Engineer: A tryptophan on a helix sits among the aromatic side chains of this site, which belongs to a DUF7660 domain-containing protein.

The target sequence is: MQKTLFEIVNEVQDEATFIAFLSALSIDRQAHGDEWQQDSIDSFLEAAVDWGRESVEGLTHYEKPDNPWKRCAQIMYMGKIYE

The binder is a nanobody, starting from: EVQLVESGGGVVQPGGSLRLSCAASGFSISDYHMYWYRQAAGIERELIARIGILGTTEYVDSVKGRFTISRDNSENTMYLQMNSLRAEDTGLYYCAAREFSWLLGRELYYWGQGTLVTVSS

Computed backbone of the complex, before any changes:
């Protein structure tokens, strides 16, 4: 059963699953780079930082997890998505 | 129901000012990036300003220094102060809100109906 990048980020809970997410993110950039909101490493990191700062207390439609591996994975995922 | 309603458009002379409002209902703007777009006749809708959840603002070059986006979360309303208006600012002005839904795994986008601004002598 193939999992989407969104499903993979939601399964992060420890170091091993975080590293698996990073691998999936890298493959996704290579295979689906045209779907990414950002076209450079700089802008990807800026997007991740912006969302991370905006969501530090959670959001109405985002429940911040207690697990730091999952939280970090979500921030990196938003580097792809966030404008 | 989720709704954005623009107001404050009208006819103004070049060099004049207008203040547009975007009143939101059905959701809290405090959790959203908020945007102003404009559409002149025969042209695609163009982003002109945005304000982030933490208040960071961005503008396209053509309006920098003349337009100011702001919001009042307690009134659930976003504003666009437009100064030094020019003929090329004429168009239909839309507000919009966007969020990423971690439940659905996708962007959700909300639009208003628009308010008309005419700059003519």

How do the two meet?

Analyst: All structures and binding effects here are computed, not measured in a laboratory. Numbering is sequential along each chain, with no antibody scheme. From the binder's CDR3 loop, Phe100 and Trp102 cover a largely hydrophobic target patch that includes that tryptophan, Trp51. CDR1 and CDR2 meet more polar target residues, such as Glu54 and Thr60. Each round mutates the best binder so far, the template, and is judged against it.

Engineer: Is p.Phe100Met favourable or unfavourable for binding?

Analyst: Strongly unfavourable, by prediction. The binder's Phe100 rests against target Phe6, Tyr77, Met78 and Ile81, and with methionine no reliable bound arrangement emerges. Methionine is also hydrophobic, so the patch probably needs the flat, rigid shape of the ring. The starting design remains the template.

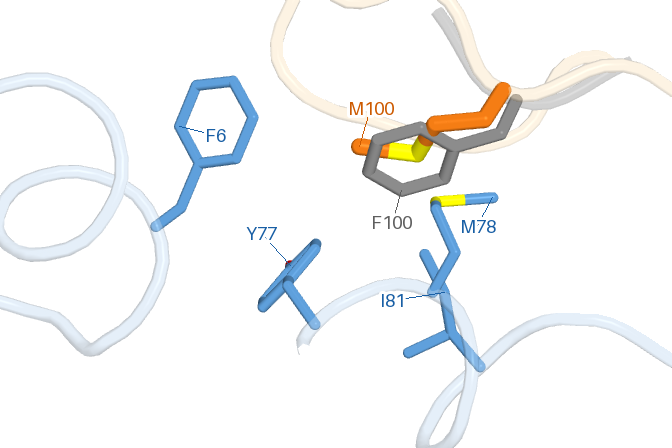
Close-up of p.Phe100Met, with the old side chain gray, the new one orange, and target Phe6, Tyr77, Met78 and Ile81 blue. In every panel, a dashed line is a polar contact in that particular model; the discussion ignores those that don't recur across predictions.

Engineer: Does p.Phe100Ser/p.Glu107Asn do anything to binding at all?

Analyst: Yes, it is predicted to weaken it greatly, leaving the binder's position uncertain. Small, polar serine cannot fill the space of the Phe100 ring, while binder Glu107 only grazes target Ile81. The missing ring is the likelier cause, although this round cannot separate the mutations.

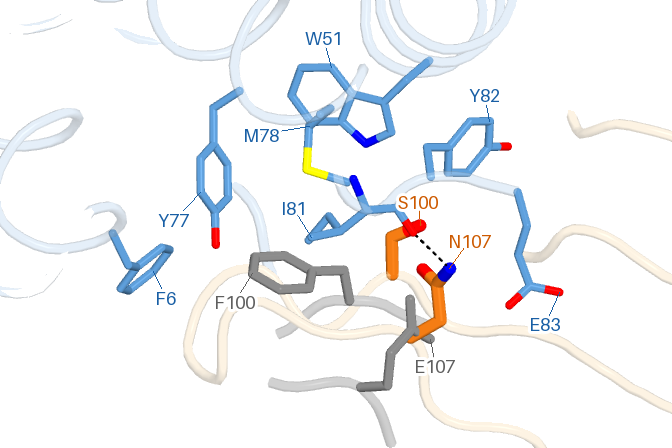
The p.Phe100Ser/p.Glu107Asn sites, with target residues including Phe6, Tyr77, Ile81 and Tyr82.

Engineer: How does p.Asp31Phe/p.Phe100Ile affect recognition of the target?

Analyst: Predicted recognition suffers badly, and no dependable complex forms. Binder Asp31, in CDR1, hydrogen-bonds to target Thr60, including its backbone, which a phenylalanine side chain cannot do. Isoleucine keeps position 100 hydrophobic but is branched and not aromatic. Either change could contribute.

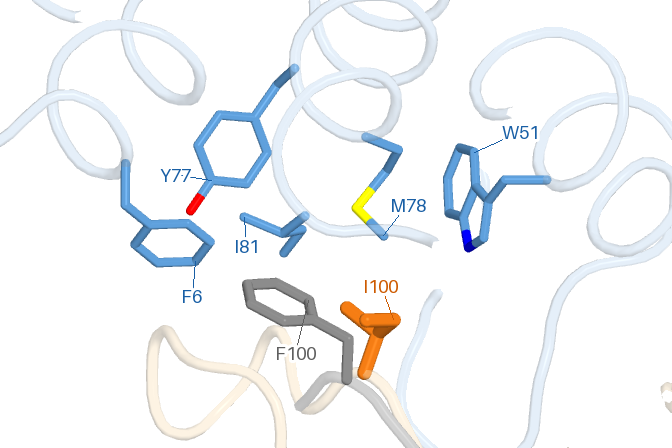
The p.Phe100Ile site beside target Phe6, Trp51, Tyr77, Met78 and Ile81.

Engineer: Would you call p.Glu107Phe favourable or unfavourable?

Analyst: Favourable for predicted binding. Where the CDR3 glutamate only brushes target Ile81, phenylalanine lies against both Ile81 and Tyr82. A nonpolar ring plausibly suits these aliphatic and aromatic neighbours better than a charged group that prefers water. This variant becomes the template.

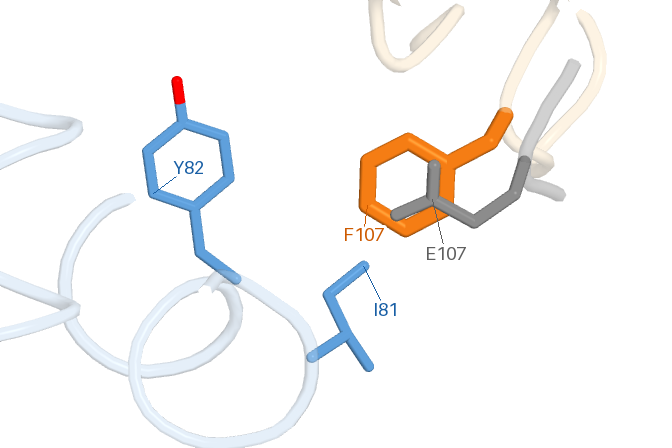
The p.Glu107Phe site beside target Ile81 and Tyr82.

Engineer: Does p.Arg98Asp/p.Trp102Leu change binding at all?

Analyst: Yes, computed binding is far weaker, with no trustworthy placement. Binder Arg98 forms a salt bridge with target Glu83, and aspartate would put like charges together. Binder Trp102 touches target Phe6, Trp51, Tyr62, Gln74, Tyr77 and Met78, a surface leucine is probably too small to span. Neither mutation is kept.

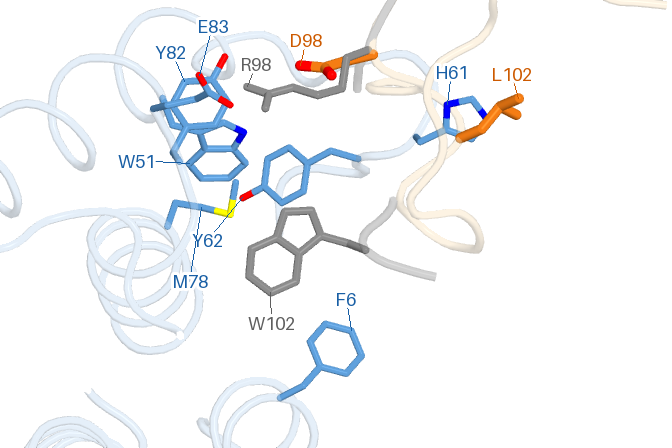
The p.Arg98Asp/p.Trp102Leu variant laid onto the template's pose, with target residues including Trp51, Tyr62 and Glu83.

Engineer: Help me understand what p.Asp31Val/p.Trp102Val does to recognition.

Analyst: It suffers severely in the prediction, and the binder finds no convincing position. Valine at 31 cannot reproduce the aspartate's hydrogen bonds to target Thr60, and valine at 102 offers much less surface than tryptophan. Their shares of the loss are unknown.

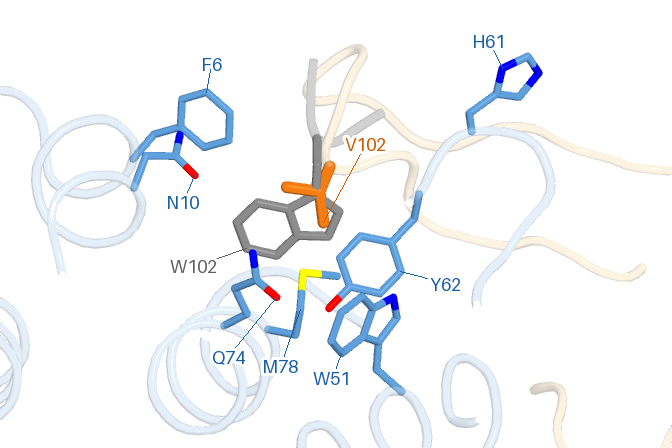
The p.Trp102Val site, with target residues including Phe6, Trp51, Tyr62 and Met78.

Engineer: Is p.Ser101Ala/p.Gly105Glu favourable or unfavourable?

Analyst: Very unfavourable, as modelled, with no reliable complex. The contacts do not explain it: binder Ser101 has no steady partner, and Gly105 only skims target Phe6. CDR3 may need glycine's small size or backbone freedom, or a charge may fit poorly near that ring, but both ideas are conjecture.

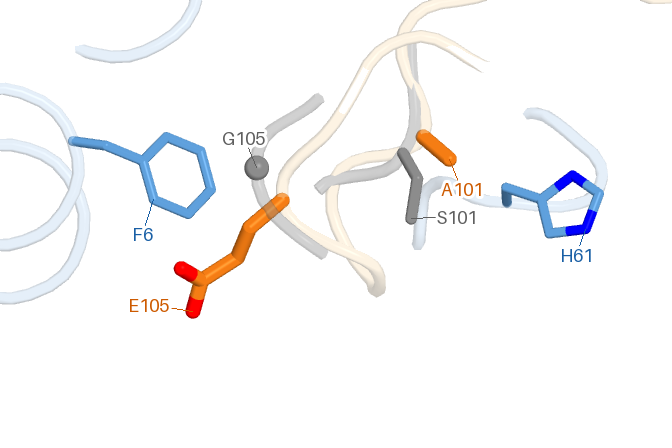
The p.Ser101Ala/p.Gly105Glu sites with target Phe6 and His61.

Engineer: Does p.Leu54Ala/p.Leu108Phe make any difference to binding?

Analyst: Yes, it is expected to weaken it. Binder Leu54, in CDR2, leans on target Arg53 and Glu54, and the shorter alanine loses that hold. Position 108 has no steady contact before or after. Binder Asp31 also loses its packing against target Leu59 and Thr60 and its bond to the Thr60 backbone, so Leu54 may help seat the neighbouring loop.

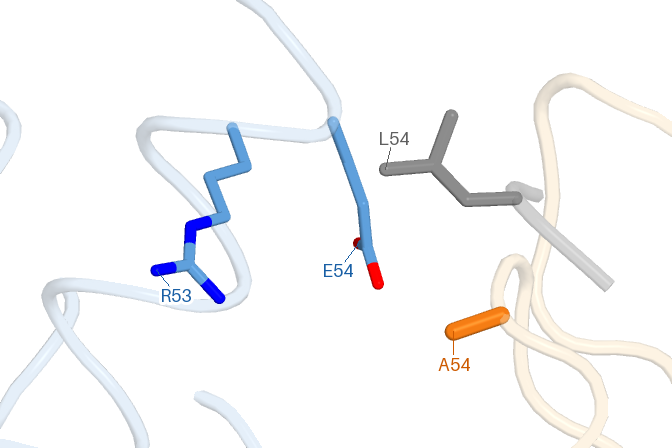
The p.Leu54Ala site beside target Arg53 and Glu54.

Engineer: What is the effect of p.Ser101Lys on recognition?

Analyst: Modelled recognition suffers. Lysine gains a hydrogen bond to target His61 where serine has no lasting contact, so the contacts do not account for the result. Fitting a long, charged side chain between binder Phe100 and Trp102 may cost more than the bond returns. The template keeps Ser101.

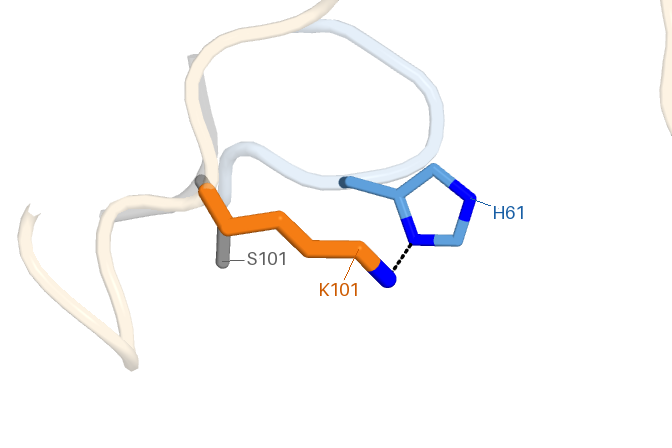
The p.Ser101Lys site beside target His61.

Engineer: Tell me whether p.Arg50Tyr/p.Glu99Ala is favourable or unfavourable.

Analyst: Favourable, according to the prediction. Binder Arg50 gives up a salt bridge with target Glu83, and tyrosine makes no steady contact in its place. Binder Glu99 hydrogen-bonds to and presses against target His61, which alanine hardly reaches, but binder Tyr32 now packs against that histidine. The smaller residue may make room for this, though neither mutation can be credited alone. Both enter the template.

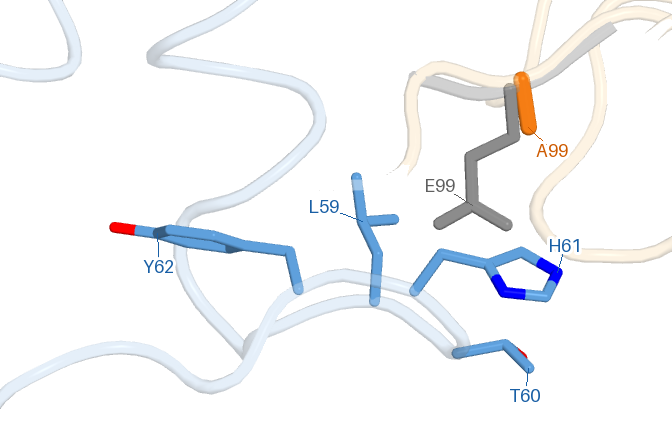
The p.Glu99Ala site with target Leu59, Thr60, His61 and Tyr62.

Engineer: Does p.Phe100Thr/p.Gly105Tyr do anything to binding?

Analyst: Yes, predicted binding drops sharply, and the arrangement becomes uncertain. Threonine replaces the ring that sits against target Phe6, Met78 and Ile81, while tyrosine adds bulk where the binder's glycine passes close to Phe6. This fits a need for the ring at 100, though crowding at 105 could contribute.

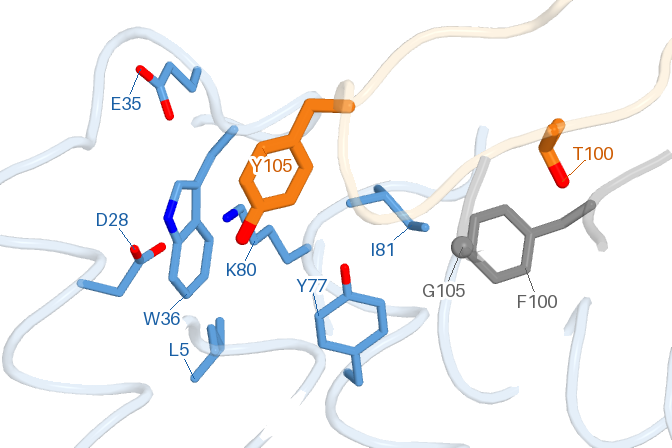
The p.Phe100Thr/p.Gly105Tyr variant laid onto the template's pose, with target residues including Trp36, Tyr77 and Ile81.

Engineer: How well does the binder recognise the target with p.Tyr32Ser/p.Ile53Glu?

Analyst: Far less well, by prediction, with no credible bound position. Binder Tyr32 both hydrogen-bonds to and rests on target His61, and serine is probably too short for that. Binder Ile53 lies against target Glu54, where another glutamate could be repelled. The template is unchanged.

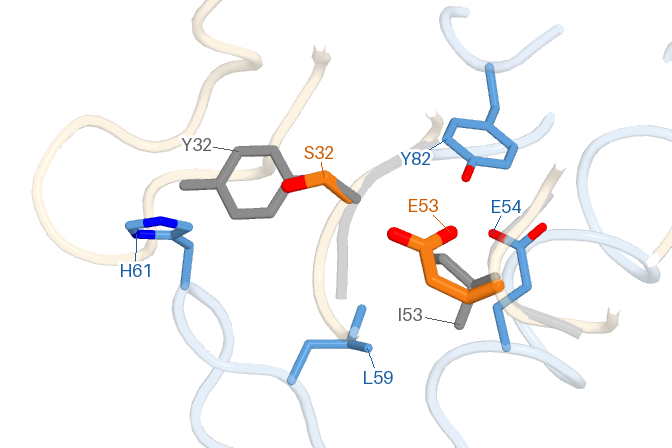
The p.Tyr32Ser/p.Ile53Glu variant laid onto the template's pose, with target Glu54, Leu59, His61 and Tyr82.

Engineer: Is p.Asp31Met favourable or unfavourable for binding?

Analyst: Unfavourable, as computed. Methionine still touches target Leu59 but loses the aspartate's packing and hydrogen bonds with Thr60. A new contact between binder Ile53 and target Leu59 does not make up for it. This target loop seems to prefer a short hydrogen-bond acceptor, and Asp31 stays.

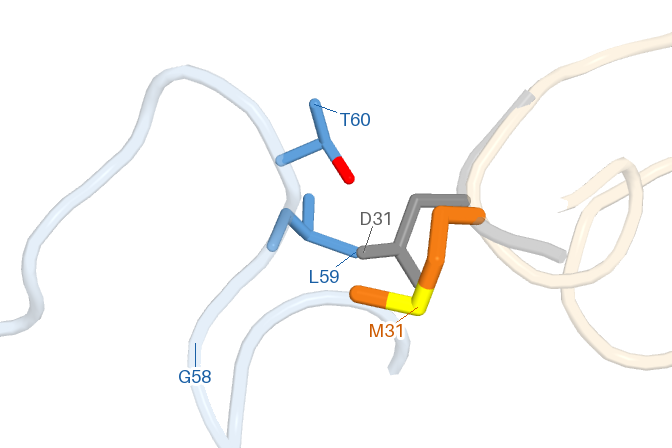
The p.Asp31Met site beside target Gly58, Leu59 and Thr60.

Engineer: Does p.Tyr50Arg/p.Tyr109Asp alter binding at all?

Analyst: Yes, it is predicted to strengthen it. Restoring binder Arg50 brings back the salt bridge to target Glu83, with packing, and binder Tyr35 now touches and hydrogen-bonds to the same glutamate. Position 109 has no steady target contact as either residue. The network around Glu83 is the likelier reason, though Asp109 could act indirectly. Both are carried forward.

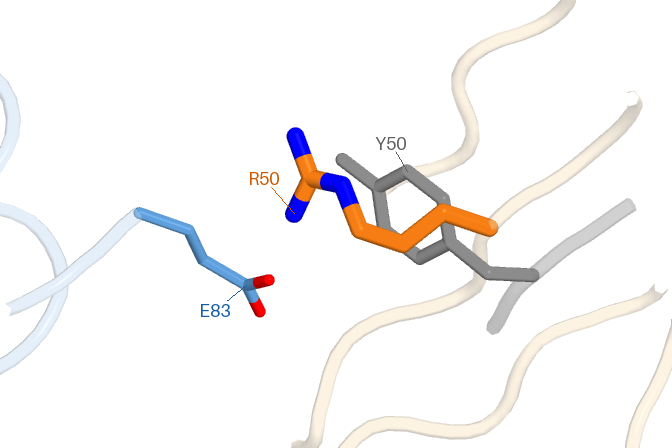
The p.Tyr50Arg site beside target Glu83.

Engineer: What does p.Trp102Met mean for recognition?

Analyst: Recognition is expected to suffer. Methionine keeps the backbone hydrogen bond to target His61 and much of the packing, but no longer reaches target Val9 or Tyr77. Binder Phe107 also loses contact with target Tyr82. Tryptophan's broad double ring appears to fill this patch more completely, and it stays.

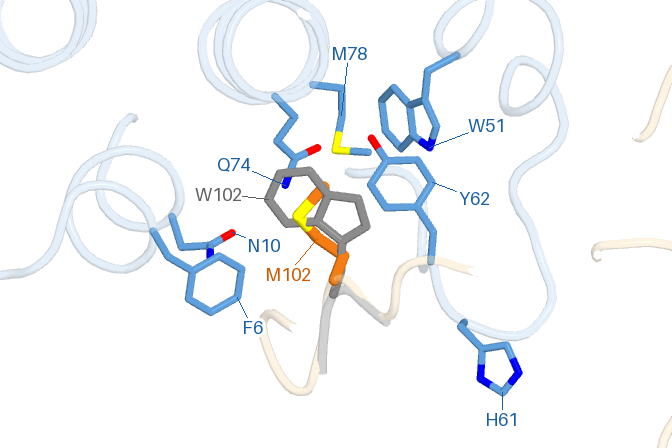
The p.Trp102Met site, with target residues including Phe6, Trp51, His61 and Tyr62.

Engineer: Is p.Asp31Tyr/p.Ile53Tyr favourable or unfavourable?

Analyst: Strongly unfavourable in the prediction. Binder Tyr31 still lies against target Leu59 and Thr60, but without the hydrogen bonds. Binder Tyr53 keeps target Glu54 and adds Leu59. Elsewhere, binder Leu54 loses target Arg53, and binder Phe107 loses target Tyr82, suggesting that the bulkier rings shift how the nanobody sits.

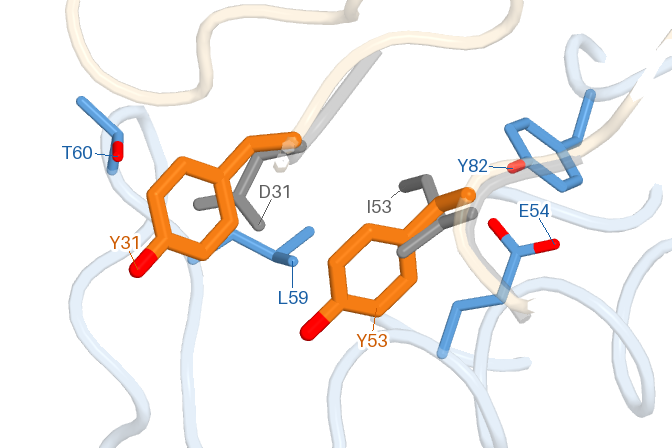
The p.Asp31Tyr/p.Ile53Tyr sites with target Glu54, Leu59, Thr60 and Tyr82.

Engineer: Which design ranks highest overall?

Analyst: The one that differs from the start by p.Glu99Ala/p.Glu107Phe/p.Tyr109Asp, with position 50 back to arginine. Its predicted binding is far better than the starting design's, and its interface is modelled with confidence.

Its sequence is: EVQLVESGGGVVQPGGSLRLSCAASGFSISDYHMYWYRQAAGIERELIARIGILGTTEYVDSVKGRFTISRDNSENTMYLQMNSLRAEDTGLYYCAARAFSWLLGRFLDYWGQGTLVTVSS

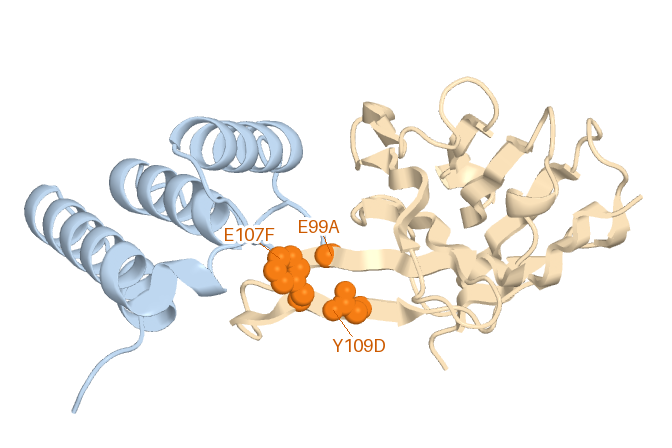
The whole final complex, with the target pale blue, the binder pale orange and the side chains that differ from the start as orange spheres.

Engineer: What does this target want from a binder?

Analyst: The predictions favour aromatic CDR3 side chains on its hydrophobic surface: Phe100 against target Phe6, Tyr77, Met78 and Ile81, Trp102 across the patch around target Trp51, and Phe107 on target Ile81 and Tyr82. Single mutations support all three.

Around that core, they favour matched polar partners: binder Asp31 for target Thr60, Tyr32 for target His61, and Arg50 and Tyr35 for target Glu83. Binder His33, never varied, hydrogen-bonds to target Glu54, Tyr82 and Glu83. Aliphatic residues at binder positions 53 and 54, alanine at 99 and glycine at 105 also look suitable, though that evidence comes only from paired mutations.

The predictions argue against replacing the rings at 100 or 102, even with hydrophobic methionine, against giving up the hydrogen bonds at 31, and against lysine at 101. Less certainly, they discourage acidic side chains facing target Glu54 or Glu83, and added bulk at binder positions 53 and 105.